Side-chain edits in a minibinder against human SLURP-1

The most distinctive residue of this site is a loop phenylalanine, surrounded by side chains from the binder's second and third helices. It belongs to human secreted Ly-6/uPAR-related protein 1 (SLURP-1), here the target of an 88-residue minibinder. All the structures and outcomes below are computed predictions, and none comes from an experiment.

Target sequence: LKCYTCKEPMTSASCRTITRCKPEDTACMTTLVTVEAEYPFNQSPVVTRSCSSSCVATDPDSIGAAHLIFCCFRDLCNSEL

Starting binder: NQNHLSMQEILRIIVKKMRELVENYLRQGEAHGGKDAEKIIFFAKDALGKISKLENDAKYMSEEQIEQLLYQTLQNRRQIIKLLKKIQ

Here is the predicted structure of the unmutated complex.
């Protein structure tokens, strides 16, 4: 499995390093990082991306949905949200 | 089987769930009344506008534009939840 990765939060356009994942990794993961902001919320969003063996997409109904996690299961599938 | 869902299908599911939540918050604000409820209604309507853009126009948007709208929707929801706690 190959995924786009970045260790530090950055824009989606910058987070494009290609990594060959470990055999146990089953998913490519993107996390949309949100911190509290003031209206009109014009701060640029940042993401992290990684390989993952335990990726679980965030349920928007949960109280803890401060970050959105997206999971996909194909080579380089995490170039988009 | 989520292993076969495209990223765009996953996005649609999330946005649909966000719409359901925000519409419920709007109804709660309209039922309660008062200054904090007016703020809930404001943030809910702002979020619904962004949700509508995601639903109708995502195919014409860059990844960054989609992320910005998702981010702003989450920030609206965060403000609404804070205000709902105040009026309970």
């Amino acid at each position: 499995l190959k995924c786009y990765t970045c260790k530090e939060p950055m824009t989606s356009a910058s987070c494009r390093t290609i990594t060959r994942c470990k055999p146990e990794d089953t998913a490519c993961m993107t996390t949309l990082v949100t911190v509290e902001a003031e209206y009109p919320f014009n701060q640029s969003p940042v993401v992290t991306r990684s390989c993952s063996s335990s990726c679980v997409a965030t349920d928007p109904d949960s109280i803890g949905a401060a970050h959105l996690i997206f999971c996909c299961f194909r080579d380089l599938c995490n170039s988009e949200l | 089987n989520q292993n076969h869902l495209s990223m765009q299908e996953i996005l649609r599911i999330i946005v649909k769930k966000m719409r359901e939540l925000v519409e419920n918050y709007l109804r709660q604000g309209e039922a309660h009344g008062g200054k904090d409820a007016e703020k809930i209604i404001f943030f809910a309507k702002d979020a619904l506008g962004k949700i509508s853009k995601l639903e109708n126009d995502a195919k014409y948007m860059s990844e960054e534009q989609i992320e910005q709208l998702l981010y702003q929707t989450l920030q609206n929801r965060r403000q609404i939840i804070k205000l709902l706690k105040k009026i309970q």

That phenylalanine is target Phe41, and it contacts binder Phe43, Tyr71, Gln72, Gln75, Asn76 and Gln79. Helix 3 also covers Leu32 and Leu68 on the target's strands, while helix 1 lies against target Phe70 and Pro60. Each variant is made from, and compared with, the best design so far, called the template.

1. The first variant combines Phe42→Ile in helix 2 with Glu67→Phe and Arg77→Met in helix 3. In the starting binder, Phe42 rests on target Tyr39, Glu67 hydrogen-bonds to target Ser12 and touches Leu81, and Arg77 grazes target Pro60, Asp61 and Ile63. The combination is expected to enhance affinity greatly and becomes the template. Phe67 sits against target Ser12, Leu32, Val47, Phe70 and Leu81, Met77 meets target Ile63 and Gly64, and Ile42 has no lasting partner. Replacing a carboxylate in a mostly hydrophobic patch is a plausible source of the gain, though the edits are not tested separately.

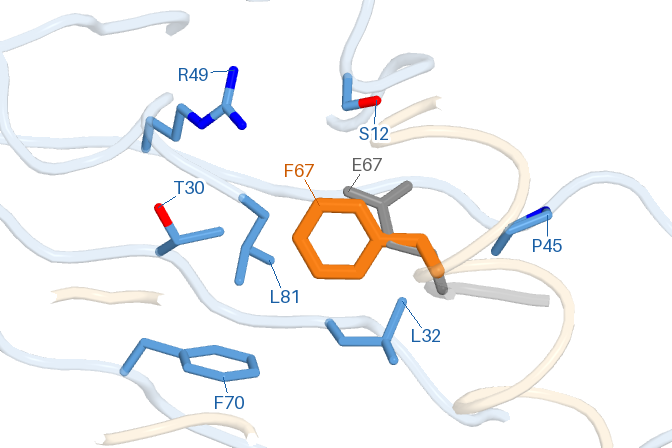
Glu67→Phe, with the old side chain in gray, the new one in orange, and target residues including Ser12, Leu32, Phe70 and Leu81 in blue. In every panel, a dashed line is a polar contact in that particular model; the text follows the consensus of the predictions, so the two can differ.

2. Phe67→Leu, Gln75→Asn and Asn76→His all fall in helix 3. Phe67 occupies the patch around target Leu32, Gln75 hydrogen-bonds to the backbone of target Val35, and both Gln75 and Asn76 touch target Phe41. These edits are expected to reduce affinity, so the template stays. Leu67 contacts target Leu32, Pro45, Val47 and Leu81. Asn75 and His76 still reach Phe41, but the bond to Val35 is gone. The shorter amide's failure to reach the backbone here may contribute, although no single edit can be blamed.

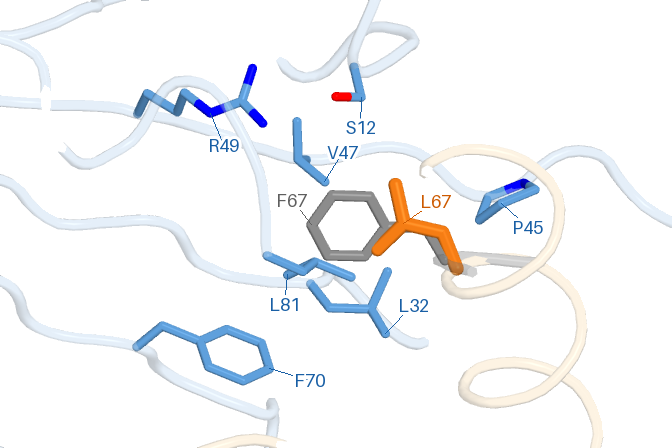
Phe67→Leu among target residues including Leu32, Pro45, Val47 and Leu81.

3. Ile10→Gln changes a helix 1 residue that leans on target Phe70. The edit is expected to enhance affinity slightly and is carried forward. Gln10 keeps the Phe70 contact, adds target Ala57 and hydrogen-bonds to the backbone of target Cys71. Glutamine probably suits this spot because its methylenes can lie against the ring while its amide satisfies an exposed backbone group on the strand.

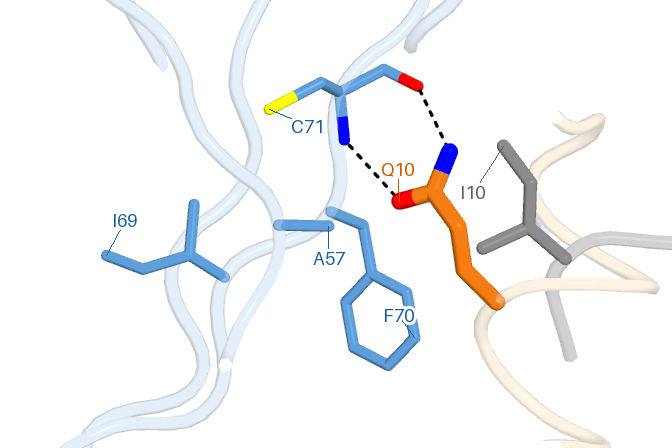
Ile10→Gln beside target Ala57, Ile69, Phe70 and Cys71.

4. Ile13→Arg comes with two returns to starting residues, Ile42→Phe and Met77→Arg. In the current template, Ile13 touches target Pro60, while neither Ile42 nor Met77 holds a consistent contact. Together the edits are expected to enhance affinity, and all three enter the template. Phe42 regains target Tyr39, neighbouring Phe43 settles on target Phe41, and Arg77 hydrogen-bonds to the backbone of target Ile63. Arg13 only brushes Pro60. The aromatic packing and the new backbone bond are both reasonable explanations, and their shares are unknown.

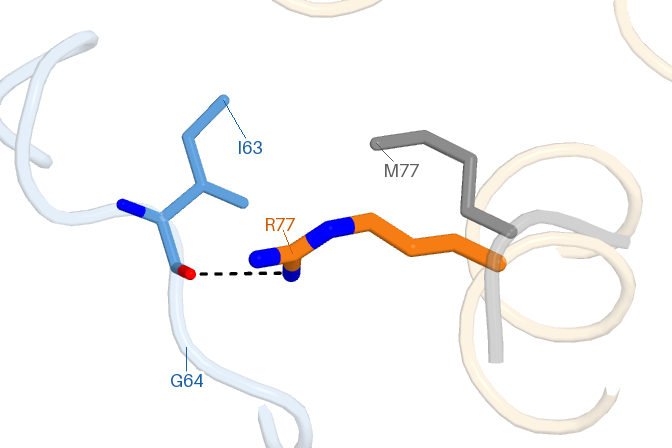
Met77→Arg with target Ile63 and Gly64.

5. Gln2→Asn shortens a residue in the binder's N-terminal loop that has no regular partner on the target. Predicted affinity is about the same, and the edit is not kept. Asn2 finds no partner either, which probably explains the indifference. Binder Gln68 loses its bonds to the backbone of target Phe41 and Gln43 in this model, with no evident link to the edit.

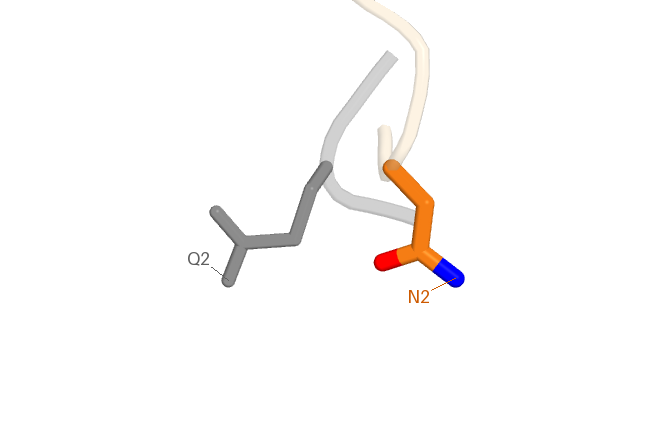
Gln2→Asn, with no target residue near enough to be drawn.

6. The next variant carries Asp46→Glu, Phe67→Leu and Tyr71→Phe. Asp46 skims target Tyr39, and Phe67 fills the hydrophobic patch. Tyr71 lies against target Thr34, Phe41, Gln43 and Pro45, hydrogen-bonding to Gln43 and the Val35 backbone. Affinity is expected to stay roughly level, leaving the template in place. Glu46 gains a hydrogen bond to Tyr39, Leu67 remains in the patch, and Phe71, which lacks the hydroxyl, touches target Ala37 and Pro45 without hydrogen bonding. Gains and losses may cancel, so the individual edits need not be neutral.

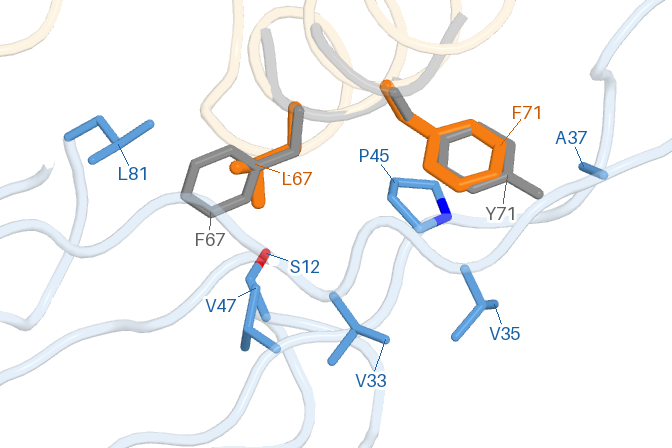
Tyr71→Phe and Phe67→Leu with target residues including Val35, Ala37, Pro45, Val47 and Leu81.

7. Asp46→Ile puts a branched hydrophobic residue in helix 2, where aspartate only just reaches target Tyr39. No real change in affinity is expected, and Asp46 stays. Ile46 makes equally marginal contact with the ring, suggesting that this position lies at the rim of the interface, where neither side chain contributes much.

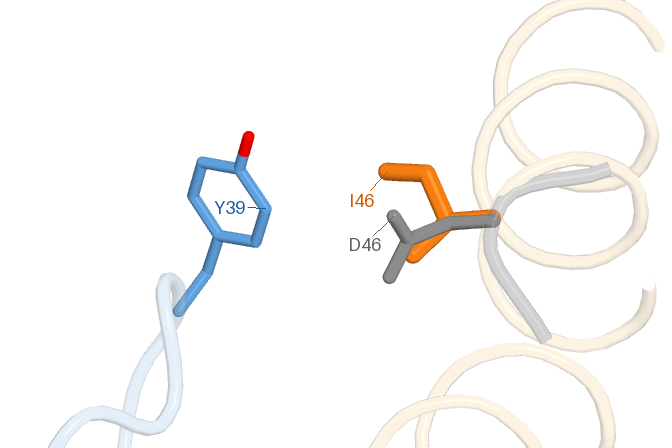
Asp46→Ile next to target Tyr39.

8. Gln68→Lys replaces a helix 3 amide that hydrogen-bonds to the backbone of target Phe41 and Gln43 and touches Pro45. The variant comes out about even in predicted affinity and is set aside. Lys68 keeps only the Pro45 contact. The lost bonds seem to be worth little, perhaps because water can replace them, which agrees with their harmless loss in variant 5.

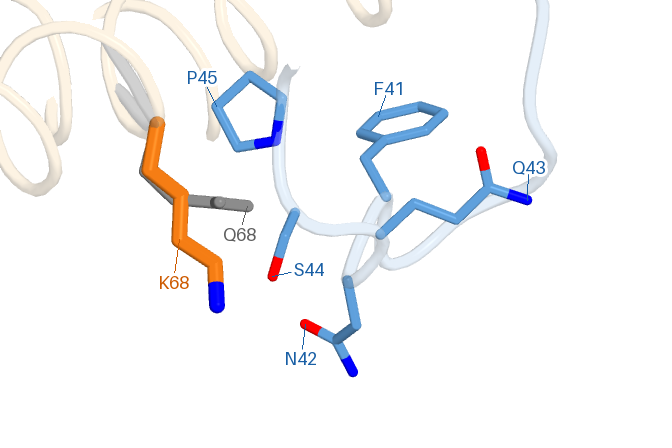
Gln68→Lys along the target loop from Phe41 to Pro45.

9. Gln68→Arg, Tyr71→Trp and Gln75→Asn all face the target's Phe41 loop. Gln68 bonds to its backbone, Tyr71 sits among target Thr34, Phe41, Gln43 and Pro45, and Gln75 bonds to the backbone of target Val35 and Ala37. Expected affinity hardly moves, and the template is retained. Arg68 bonds to target Ser44 and the Gln43 backbone, while Trp71 keeps the tyrosine's packing and adds Ala37 but makes no hydrogen bonds. Unlike in variant 2, Asn75 reaches the backbone of both Val35 and Ala37. The set may be tolerated because each replacement preserves much of the old residue's role.

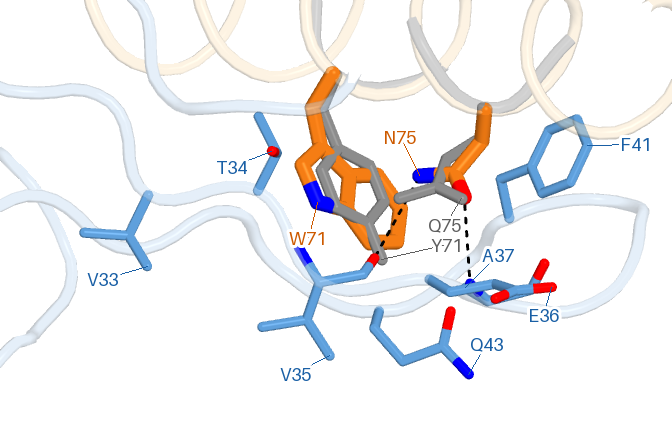
Tyr71→Trp and Gln75→Asn with target residues including Thr34, Val35, Ala37, Phe41 and Gln43.

10. Gln10→Tyr swaps out the helix 1 glutamine that touches target Ala57 and Phe70 and bonds to the Cys71 backbone. This is expected to reduce affinity, so Gln10 remains. Tyr10 has the same packing partners but bonds to the backbone of target Thr58 and Ile69 instead. Nearby, binder Ile14 loses target Thr58 and Ile63, so the rigid ring may be nudging helix 1 out of its fit.

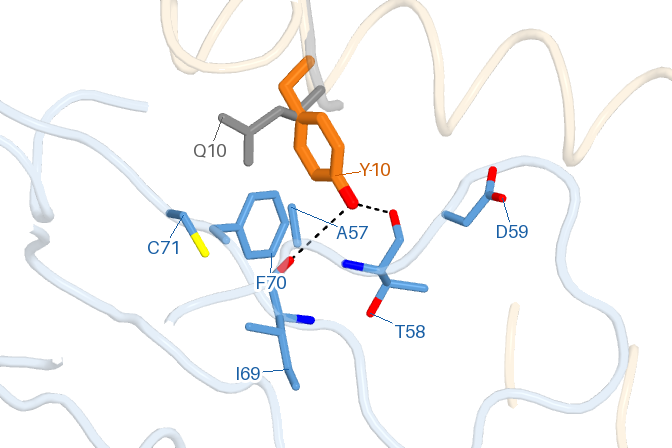
Gln10→Tyr with target residues including Ala57, Thr58, Ile69, Phe70 and Cys71.

11. Arg78→Phe alters a helix 3 residue that lies along target Glu36 and hydrogen-bonds to target Thr34 and the Ala65 backbone. The swap is expected to reduce affinity slightly and is dropped. Phe78 touches only Ala65. A phenyl ring offers neither hydrogen-bond donors nor a positive charge beside the glutamate, which likely accounts for the small cost.

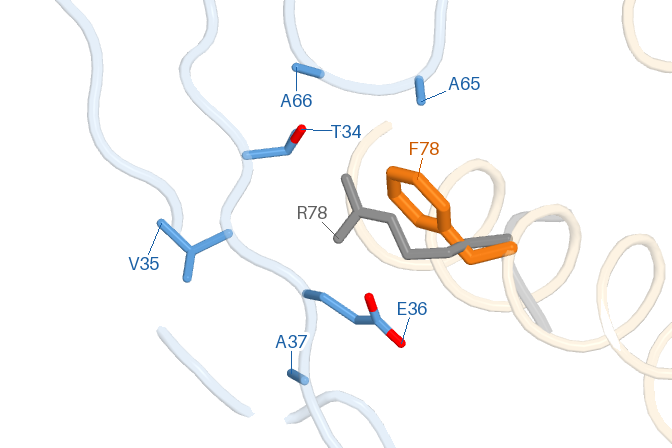
Arg78→Phe near target Thr34, Val35, Glu36, Ala37, Ala65 and Ala66.

12. Met7→Trp in helix 1 is joined by Gln72→Ile and Gln75→Tyr in helix 3. Met7 nestles against target Phe70, Cys72 and Leu81, Gln72 bonds to the backbone of target Phe41, and Gln75 to that of Val35 and Ala37. The variant is expected to reduce affinity sharply, and none of its edits is kept. Trp7 retains the methionine's partners and adds target Thr30, Cys77 and Asn78. Ile72 touches Phe41 without a hydrogen bond, and Tyr75 shifts to target Pro40 and the Glu38 backbone. Losing the glutamines' hold on the loop is a likely cause, though the bulk of Trp7 could also play a part.

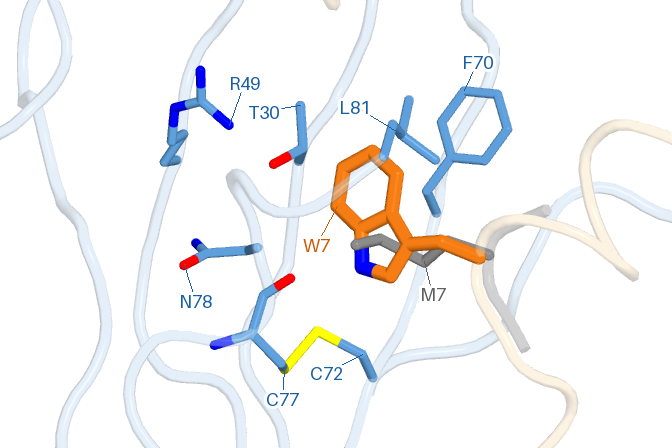
Met7→Trp among target residues including Thr30, Phe70, Cys72, Asn78 and Leu81.

13. Phe67→Leu is now made alone. The template's phenylalanine contacts target Ser12, Thr30, Leu32, Pro45, Val47, Phe70 and Leu81. Leucine is expected to enhance affinity slightly, and this variant becomes the template. Leu67 keeps Leu32, Pro45, Val47 and Leu81, while farther along the helix Arg78 gains target Val35 and Gln79 bonds to target Glu36. The local contacts alone do not explain the gain, but a smaller side chain may let helix 3 seat better. The result also suggests that the loss in variant 2 involves its other edits.

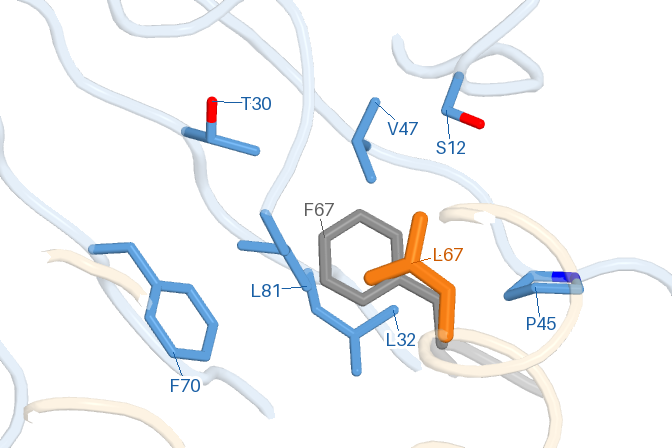
Phe67→Leu with target Ser12, Thr30, Leu32, Pro45, Val47, Phe70 and Leu81.

14. Gln75→Trp replaces the glutamine that bonds to the backbone of target Val35 and Ala37 and lies against Glu36, Ala37 and Phe41. This single edit is expected to reduce affinity greatly, so the template stands. Trp75 bonds to the backbone of target Ala37 and Glu38 and rests on Glu38, Tyr39 and Pro40, giving up Val35 and Phe41. Binder Phe42 also loses Tyr39. The indole is probably too large for the glutamine's niche, and its displacement resembles that of Tyr75 in variant 12.

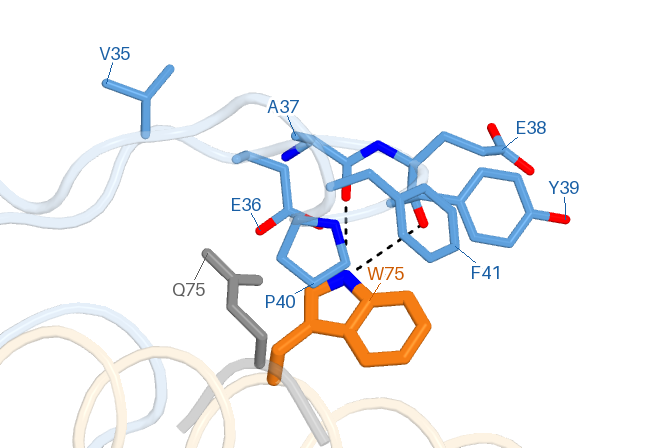
Gln75→Trp along the target loop from Val35 to Phe41.

The best design overall is variant 13, which differs from the start by Ile10→Gln, Ile13→Arg and Glu67→Leu. Together these edits are expected to enhance affinity greatly, and the interface is modelled with confidence.

Final binder: NQNHLSMQEQLRRIVKKMRELVENYLRQGEAHGGKDAEKIIFFAKDALGKISKLENDAKYMSEEQILQLLYQTLQNRRQIIKLLKKIQ

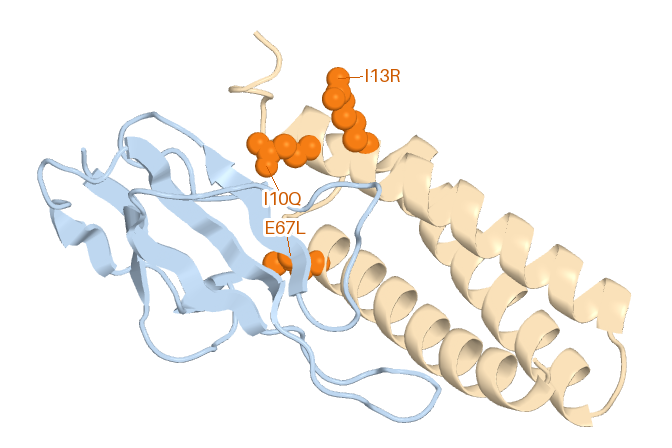
The whole final complex, with the target in pale blue, the binder in pale orange and the side chains that differ from the start as orange spheres.

Against this target, the predictions favor a hydrophobic residue at binder position 67, facing target Leu32, Val47 and Leu81, with leucine slightly ahead of phenylalanine. At position 75 they favor a slim amide that reaches the backbone of target Val35 and Ala37, which glutamine does more consistently than asparagine. Glutamine is also preferred at position 10, beside target Phe70 and Cys71, and arginine is mildly preferred to phenylalanine at 78, beside target Glu36. Binder Phe42 and Arg77 are supported only as part of a combined change, while positions 2, 46 and 68 tolerate the replacements tried. The main things to avoid are a large aromatic at 75, tyrosine at 10 and probably a carboxylate at 67.